Interviewer: How can a binder cover an exposed hydrophobic patch while also satisfying the charged and polar groups around it? That is the problem posed by this largely helical site on a Fido domain-containing protein.

The target sequence is: MTVFYLTAEEVLTIADHACDDMQVAVRDIGLLESAVARPAASMFGEEAYADLFDKAAALMQSLAVNHPFLDGNKRTAWLSTMVFLRINGIELRPDIDAAEHLIISVATGDVEEIKVIAEGLRRLR

The starting nanobody is: QVQLVESGGGLVQAGGSLRLSCAVSGRTLSRAALGWFRQAPGKEREFVATIEWSDGSTLYADSVKGRFTISRDTAKNMVFLQMNSLKIEDTALYYCAVGVIIRLSRGIILLIPFYWGQGTQVTVSS

The two are predicted to dock like this:
């Protein structure tokens, strides 16, 4: 019932893995904190993203589009999404090509609606 | 990118031993973790063991501790799973996987696979 959220510090750890042998370089810490906070966002006491996959989609979109790092934003967005779902009991087992297509579509803005992104993630189960 | 080929599966009697091998090709081994998962019929795929490529650190599922040993040969780009004291419940399709180990601040350690092999069958008979 309780949703476990990633912290900005945890996303930085994930970004380090996503950048392989390169150092993580934060471009804008405020955009990172904003992206990390989005899944738990509420307005007037009501959650903006109630469904777990909507939360995952919001996280992925914000990291990929807000560009909080100098490099590795797409890979960090994808890996953070996988980790977020895993700590909440969901293991994605994606076709690698389908996963890449989804994250690129989100990063370019070709897919913008949270419900559409969430459905894309559901298909990767 | 990365290809994984498992071998060494087969039929073995309970109490016996078997050694699985996984040949890894492609790049991305500098920070990679390699591991084994297994899936019994009608059950979810479950983690078995992982080894960090860079320093050889290992992590095991509780159900296999003391019986299974994961190891690596960096020169040959191979990962091995030595399975001793096999039990009927170890019967499963065993998958080699490569990914990353993520250590969260809450003491949670996760192997997140990016690539999977096709699997090798291990069948333990009574």
């Amino acid at each position: 019932m309780t949703v476990f959220y990633l912290t900005a510090e945890e996303v930085l750890t994930i970004a380090d893995h996503a950048c392989d042998d390169m150092q993580v370089a934060v471009r804008d810490i405020g955009l990172l904190e904003s992206a990390v906070a989005r899944p738990a966002a509420s307005m007037f006491g009501e959650e903006a993203y109630a469904d777990l996959f909507d939360k995952a989609a919001a996280l992925m979109q914000s990291l990929a589009v807000n560009h909080p790092f100098l490099d590795g934003n797409k890979r960090t967005a994808w890996l953070s999404t996988m980790v977020f779902l895993r700590i909440n009991g969901i293991e994605l087992r994606p076709d690698i090509d389908a996963a890449e297509h989804l994250i690129i579509s989100v990063a370019t803005g070709d897919v913008e609606e949270i419900k559409v992104i969430a459905e894309g993630l559901r298909r990767l189960r | 990118q990365v290809q994984l080929v498992e071998s060494g599966g087969g039929l073995v009697q309970a109490g016996g031993s078997l050694r699985l091998s996984c040949a890894v090709s492609g790049r991305t081994l500098s920070r990679a973790a390699l591991g084994w998962f297994r899936q019994a019929p009608g059950k979810e795929r479950e983690f078995v063991a992982t080894i960090e490529w860079s320093d050889g650190s290992t992590l095991y599922a509780d159900s296999v501790k003391g019986r299974f040993t994961i190891s690596r040969d960096t020169a040959k780009n191979m990962v091995f799973l030595q399975m001793n004291s096999l039990k009927i419940e170890d019967t499963a399709l065993y998958y080699c996987a490569v990914g990353v180990i993520i250590r969260l601040s809450r003491g949670i350690i996760l192997l997140i696979p990016f690539y999977w092999g096709q699997g090798t069958q291990v069948t333990v008979s009574s």

Designer: The nanobody lays its CDR3 loop across target Leu79, Met82 and Val83, while CDR1 meets the target's acidic Asp16 and Asp20. All structures and changes in binding here are computed, not measured.

Interviewer: What does Ser30→Asn/Ser105→Gly do?

Designer: Predicted affinity is about level, so the start remains the working design, the one each replacement is tested on. Binder Ser30 in CDR1 gives up its hydrogen bond to target Asp20, and Ser105 in CDR3 its bond to target Glu10. Apparently these bonds contribute little here.

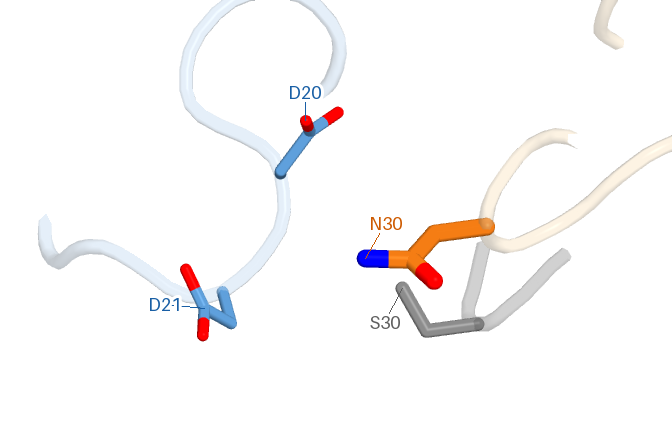
Ser30→Asn near target Asp20 and Asp21, with the old side chain gray, the new one orange and target residues blue. Only one of the repeated predictions is pictured each time, with dashes for its possible hydrogen bonds; the text follows the consensus of the predictions, so the two can differ.

Interviewer: And Leu29→Lys, in CDR1?

Designer: It ranks better and becomes the working design. The leucine has no stable partner, whereas lysine rests against target Asp20, where its positive charge plausibly suits the acidic surroundings. Binder Trp116 also gains contact with target Glu91.

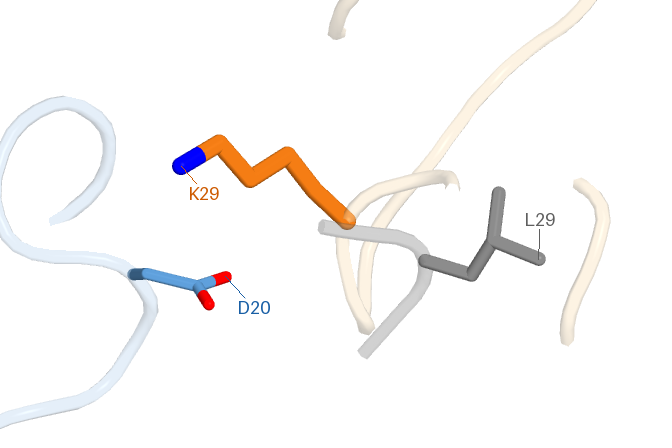
Leu29→Lys beside target Asp20.

Interviewer: What about Ile101→Val/Leu111→Phe/Pro113→Val, in CDR3?

Designer: Predicted affinity rises, and all three are kept. Locally little changes: position 101 still grazes target His17, 111 keeps its backbone hydrogen bond to target Arg86, and 113 still skims target Met82. Elsewhere, binder Ser30 and Arg31 gain backbone hydrogen bonds to target Asp20, while binder Phe37 and Trp116 lose contacts. The nanobody may settle differently, but no single replacement can take the credit.

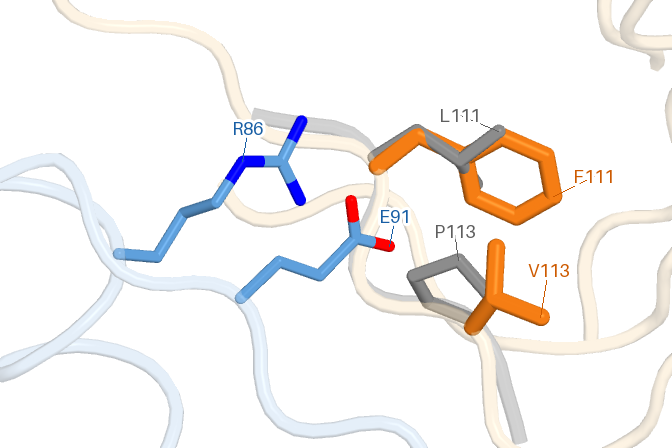
Pro113→Val and Leu111→Phe with target Arg86 and Glu91.

Interviewer: How does Ser105→Lys/Leu110→Glu/Tyr115→Ile fare?

Designer: It scores below the working design and is dropped. Within CDR3, Lys105 trades a hydrogen bond to target Glu10 for a salt bridge to target Glu9, Glu110 adds one to target Arg86, and position 115 stays against target Ile96. Binder Leu104, however, leaves target Val83. The new ion pairs may not repay the cost of stripping water from their charges.

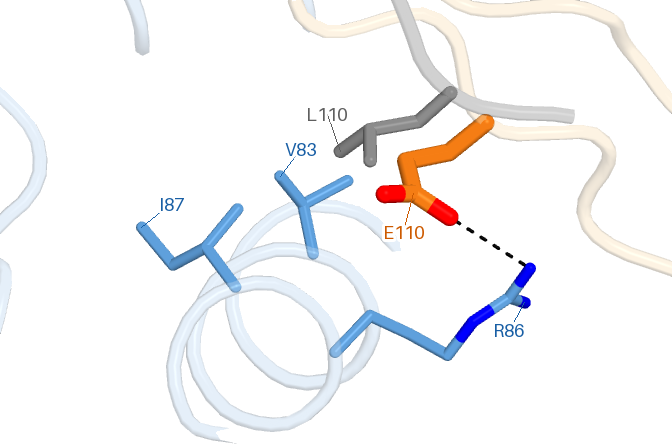
Leu110→Glu near target Val83, Arg86 and Ile87.

Interviewer: What happens with Thr28→Leu/Val100→Thr?

Designer: The predicted effect is positive, and both carry forward. In CDR3, Val100 only brushes target His17 and Leu79, while the similarly sized threonine brings a hydroxyl and hydrogen-bonds to His17. That is the likelier explanation, since CDR1 position 28 has no lasting contact either way, but the two effects are not separated.

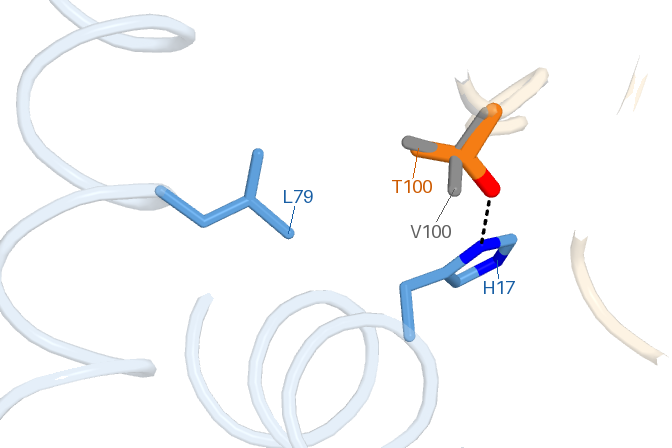
Val100→Thr beside target His17 and Leu79.

Interviewer: And Ile108→Val/Ile112→Lys, in CDR3?

Designer: Predicted affinity falls sharply, so neither stays. Binder Ile112 nestles among target Leu79, Met82, Val83 and Arg86, and lysine retains only Met82. A charge in this mostly nonpolar spot is probably costly. Position 108 merely grazes target Ile87 with either side chain.

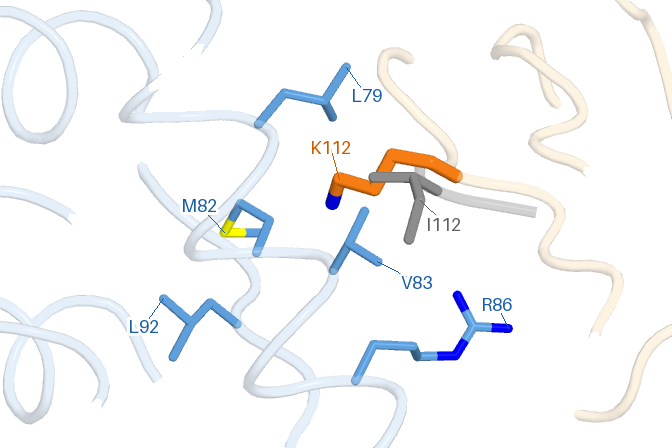
Ile112→Lys among target Leu79, Met82, Val83 and Arg86.

Interviewer: What comes of Arg31→Lys/Tyr115→Ser?

Designer: It ranks about the same, leaving the working design unchanged. Position 31 in CDR1 stays positive and shifts from target His17 and Asp20 to Asp16 and His17. Position 115 loses only a faint touch on target Ile96.

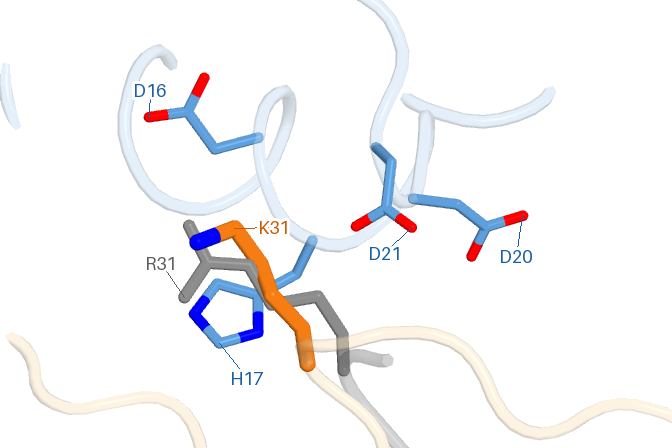
Arg31→Lys near target Asp16, His17, Asp20 and Asp21.

Interviewer: How about Lys29→Asn/Val113→Ile?

Designer: By the model, this design is less likely to bind, and it is set aside. The shorter, neutral asparagine hardly reaches target Asp20, which fits the earlier gain from lysine. Binder Ile113 makes only glancing contact with target Met82 and Glu91, though it could share the blame.

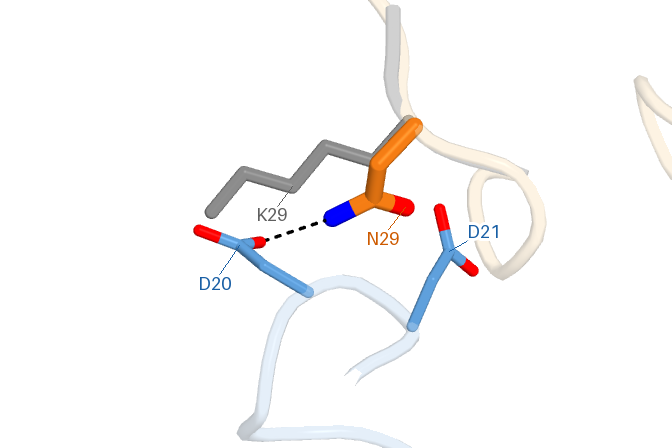
Lys29→Asn beside target Asp20 and Asp21.

Interviewer: What does Leu104→Ile/Phe114→Val do in CDR3?

Designer: It ranks far worse and is discarded. Isoleucine branches nearer the backbone than leucine, and it keeps target Glu10 but loses Val83. The small valine loses the contact that phenylalanine makes with target Leu79. Shape and reach seem to matter even when both side chains remain hydrophobic.

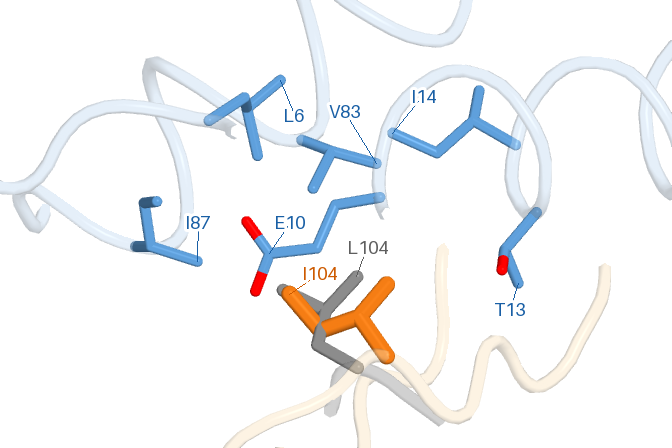
Leu104→Ile with target residues including Glu10, Ile14 and Val83.

Interviewer: And Arg103→Gln/Leu110→Met, in the same loop?

Designer: The predicted effect is negative, so the working design stands. Methionine keeps target Arg86 but exchanges Ile87 for Val83, while position 103 loses its charge and still just skims target Thr13. These contacts do not clearly explain the decline.

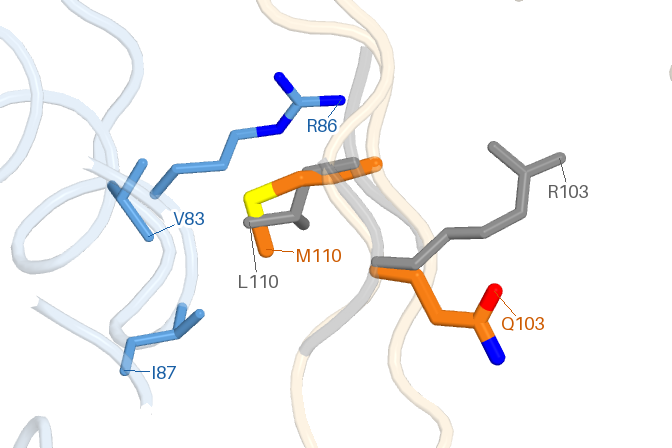
Leu110→Met and Arg103→Gln with target Val83, Arg86 and Ile87.

Interviewer: What about Ser30→Asp/Ile102→Lys?

Designer: It scores far below the working design and is not kept. The model cannot place this variant reliably, so its contacts are unknown. Beforehand, binder Ser30 hydrogen-bonds to target Asp20 and Asp21, and Ile102 in CDR3 lies against target Ile14, His17 and Leu79. An acid facing acids and a charge facing nonpolar surface could both hurt.

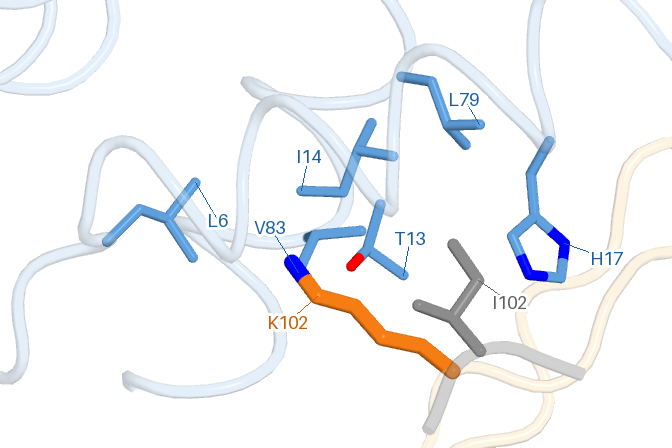
Ile102→Lys, laid onto the earlier design's pose, near target Ile14, His17 and Leu79.

Interviewer: How does Ile102→Leu/Ile112→Phe compare?

Designer: Predicted affinity falls, and both isoleucines stay. The new side chains keep the same partners, but binder Leu104 loses target Val83 and binder Phe114 loses target Leu79. Altered bulk or branching may push these neighbors off the surface.

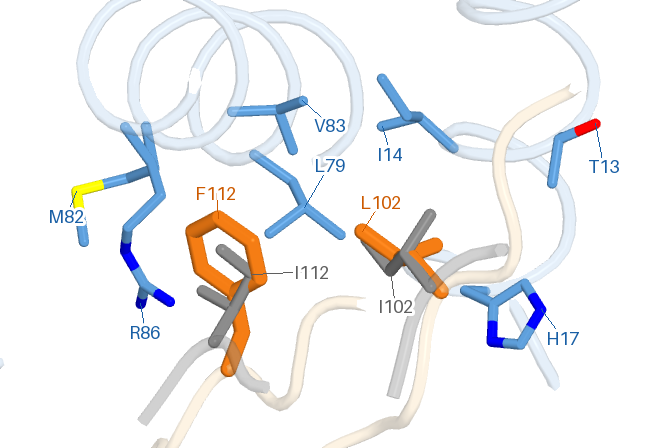
Ile102→Leu and Ile112→Phe with target Ile14, His17, Leu79, Met82, Val83 and Arg86.

Interviewer: What happens with Ser30→Pro/Thr100→Trp?

Designer: The predicted effect is strongly negative, and neither is adopted. Proline sits against target Asp20 and Asp21, and tryptophan spreads over target His17, Ala18 and Leu79, but the hydrogen bonds at both positions disappear. Added contact seemingly cannot replace them, and proline may also constrain CDR1.

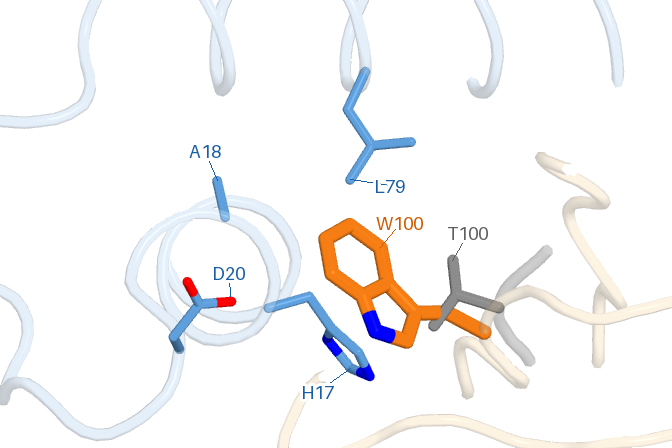
Thr100→Trp near target His17, Ala18, Asp20 and Leu79.

Interviewer: And Lys29→Phe/Thr100→Val/Phe111→Leu?

Designer: The model finds it much less likely to bind, so it is dropped. Binder Phe29 only brushes target Asp20, Val100 touches target His17 without a hydrogen bond, and binder Ile102 loses target Leu79. Position 111 keeps its backbone bond to target Arg86. The lost polar side chains are plausible causes, though neither is isolated.

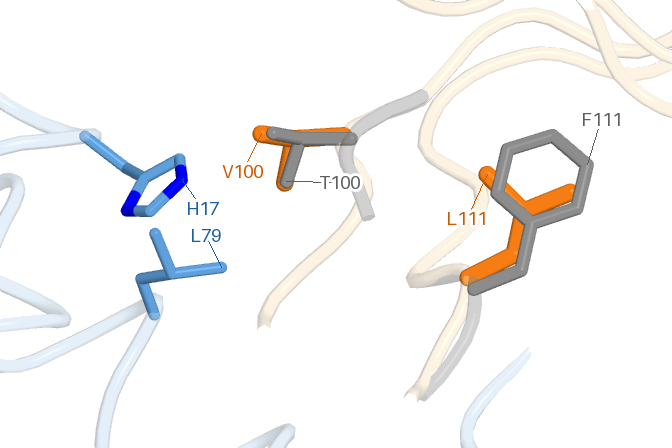
Thr100→Val and Phe111→Leu with target His17 and Leu79.

Interviewer: What does Tyr115→Ser do alone?

Designer: Predicted affinity is essentially unchanged, and tyrosine stays. Its marginal contact with target Ile96 vanishes, suggesting that the ring contributes little.

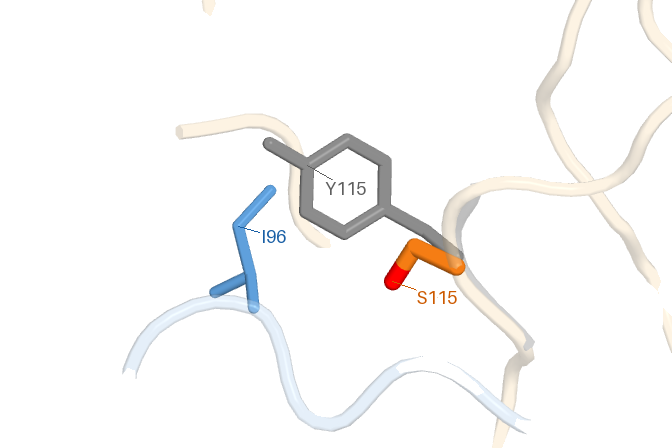
Tyr115→Ser near target Ile96.

Interviewer: Which design is best overall?

Designer: The one carrying Thr28→Leu/Leu29→Lys/Val100→Thr/Ile101→Val/Leu111→Phe/Pro113→Val. It ranks far better than the start, and its interface is predicted with confidence.

Its sequence is: QVQLVESGGGLVQAGGSLRLSCAVSGRLKSRAALGWFRQAPGKEREFVATIEWSDGSTLYADSVKGRFTISRDTAKNMVFLQMNSLKIEDTALYYCAVGTVIRLSRGIILFIVFYWGQGTQVTVSS

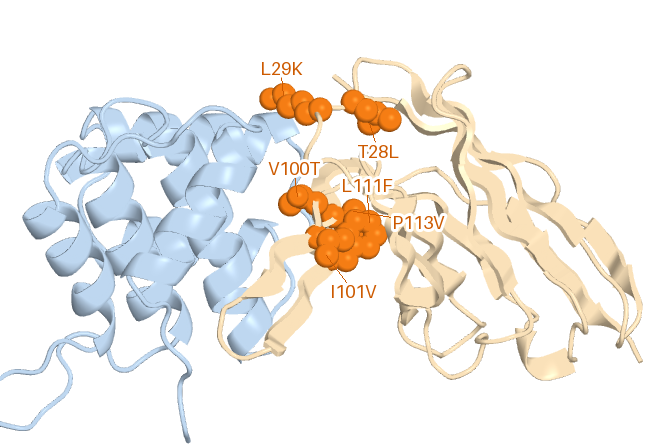
The final complex, with the target pale blue, the binder pale orange and side chains that differ from the start as orange spheres.

Interviewer: So what does this target want from a binder?

Designer: The predictions favor a closely fitted hydrophobic CDR3, with Ile102, Leu104, Leu110, Ile112 and Phe114 covering target Ile14, Leu79, Met82, Val83, Arg86 and Ile87. Beside that patch, they favor lysine at binder position 29 against target Asp20, and small hydrogen-bonding side chains: Thr100 for target His17 and Ser30 for the target's aspartates. Binder position 115 appears tolerant.

Most replacements come in groups, so individual preferences are inferred. On that basis, the predictions argue against charges at binder positions 102 and 112, an acid or proline at 30, a bulky ring at 100, and reshaping the hydrophobic side chains or trading them for salt bridges.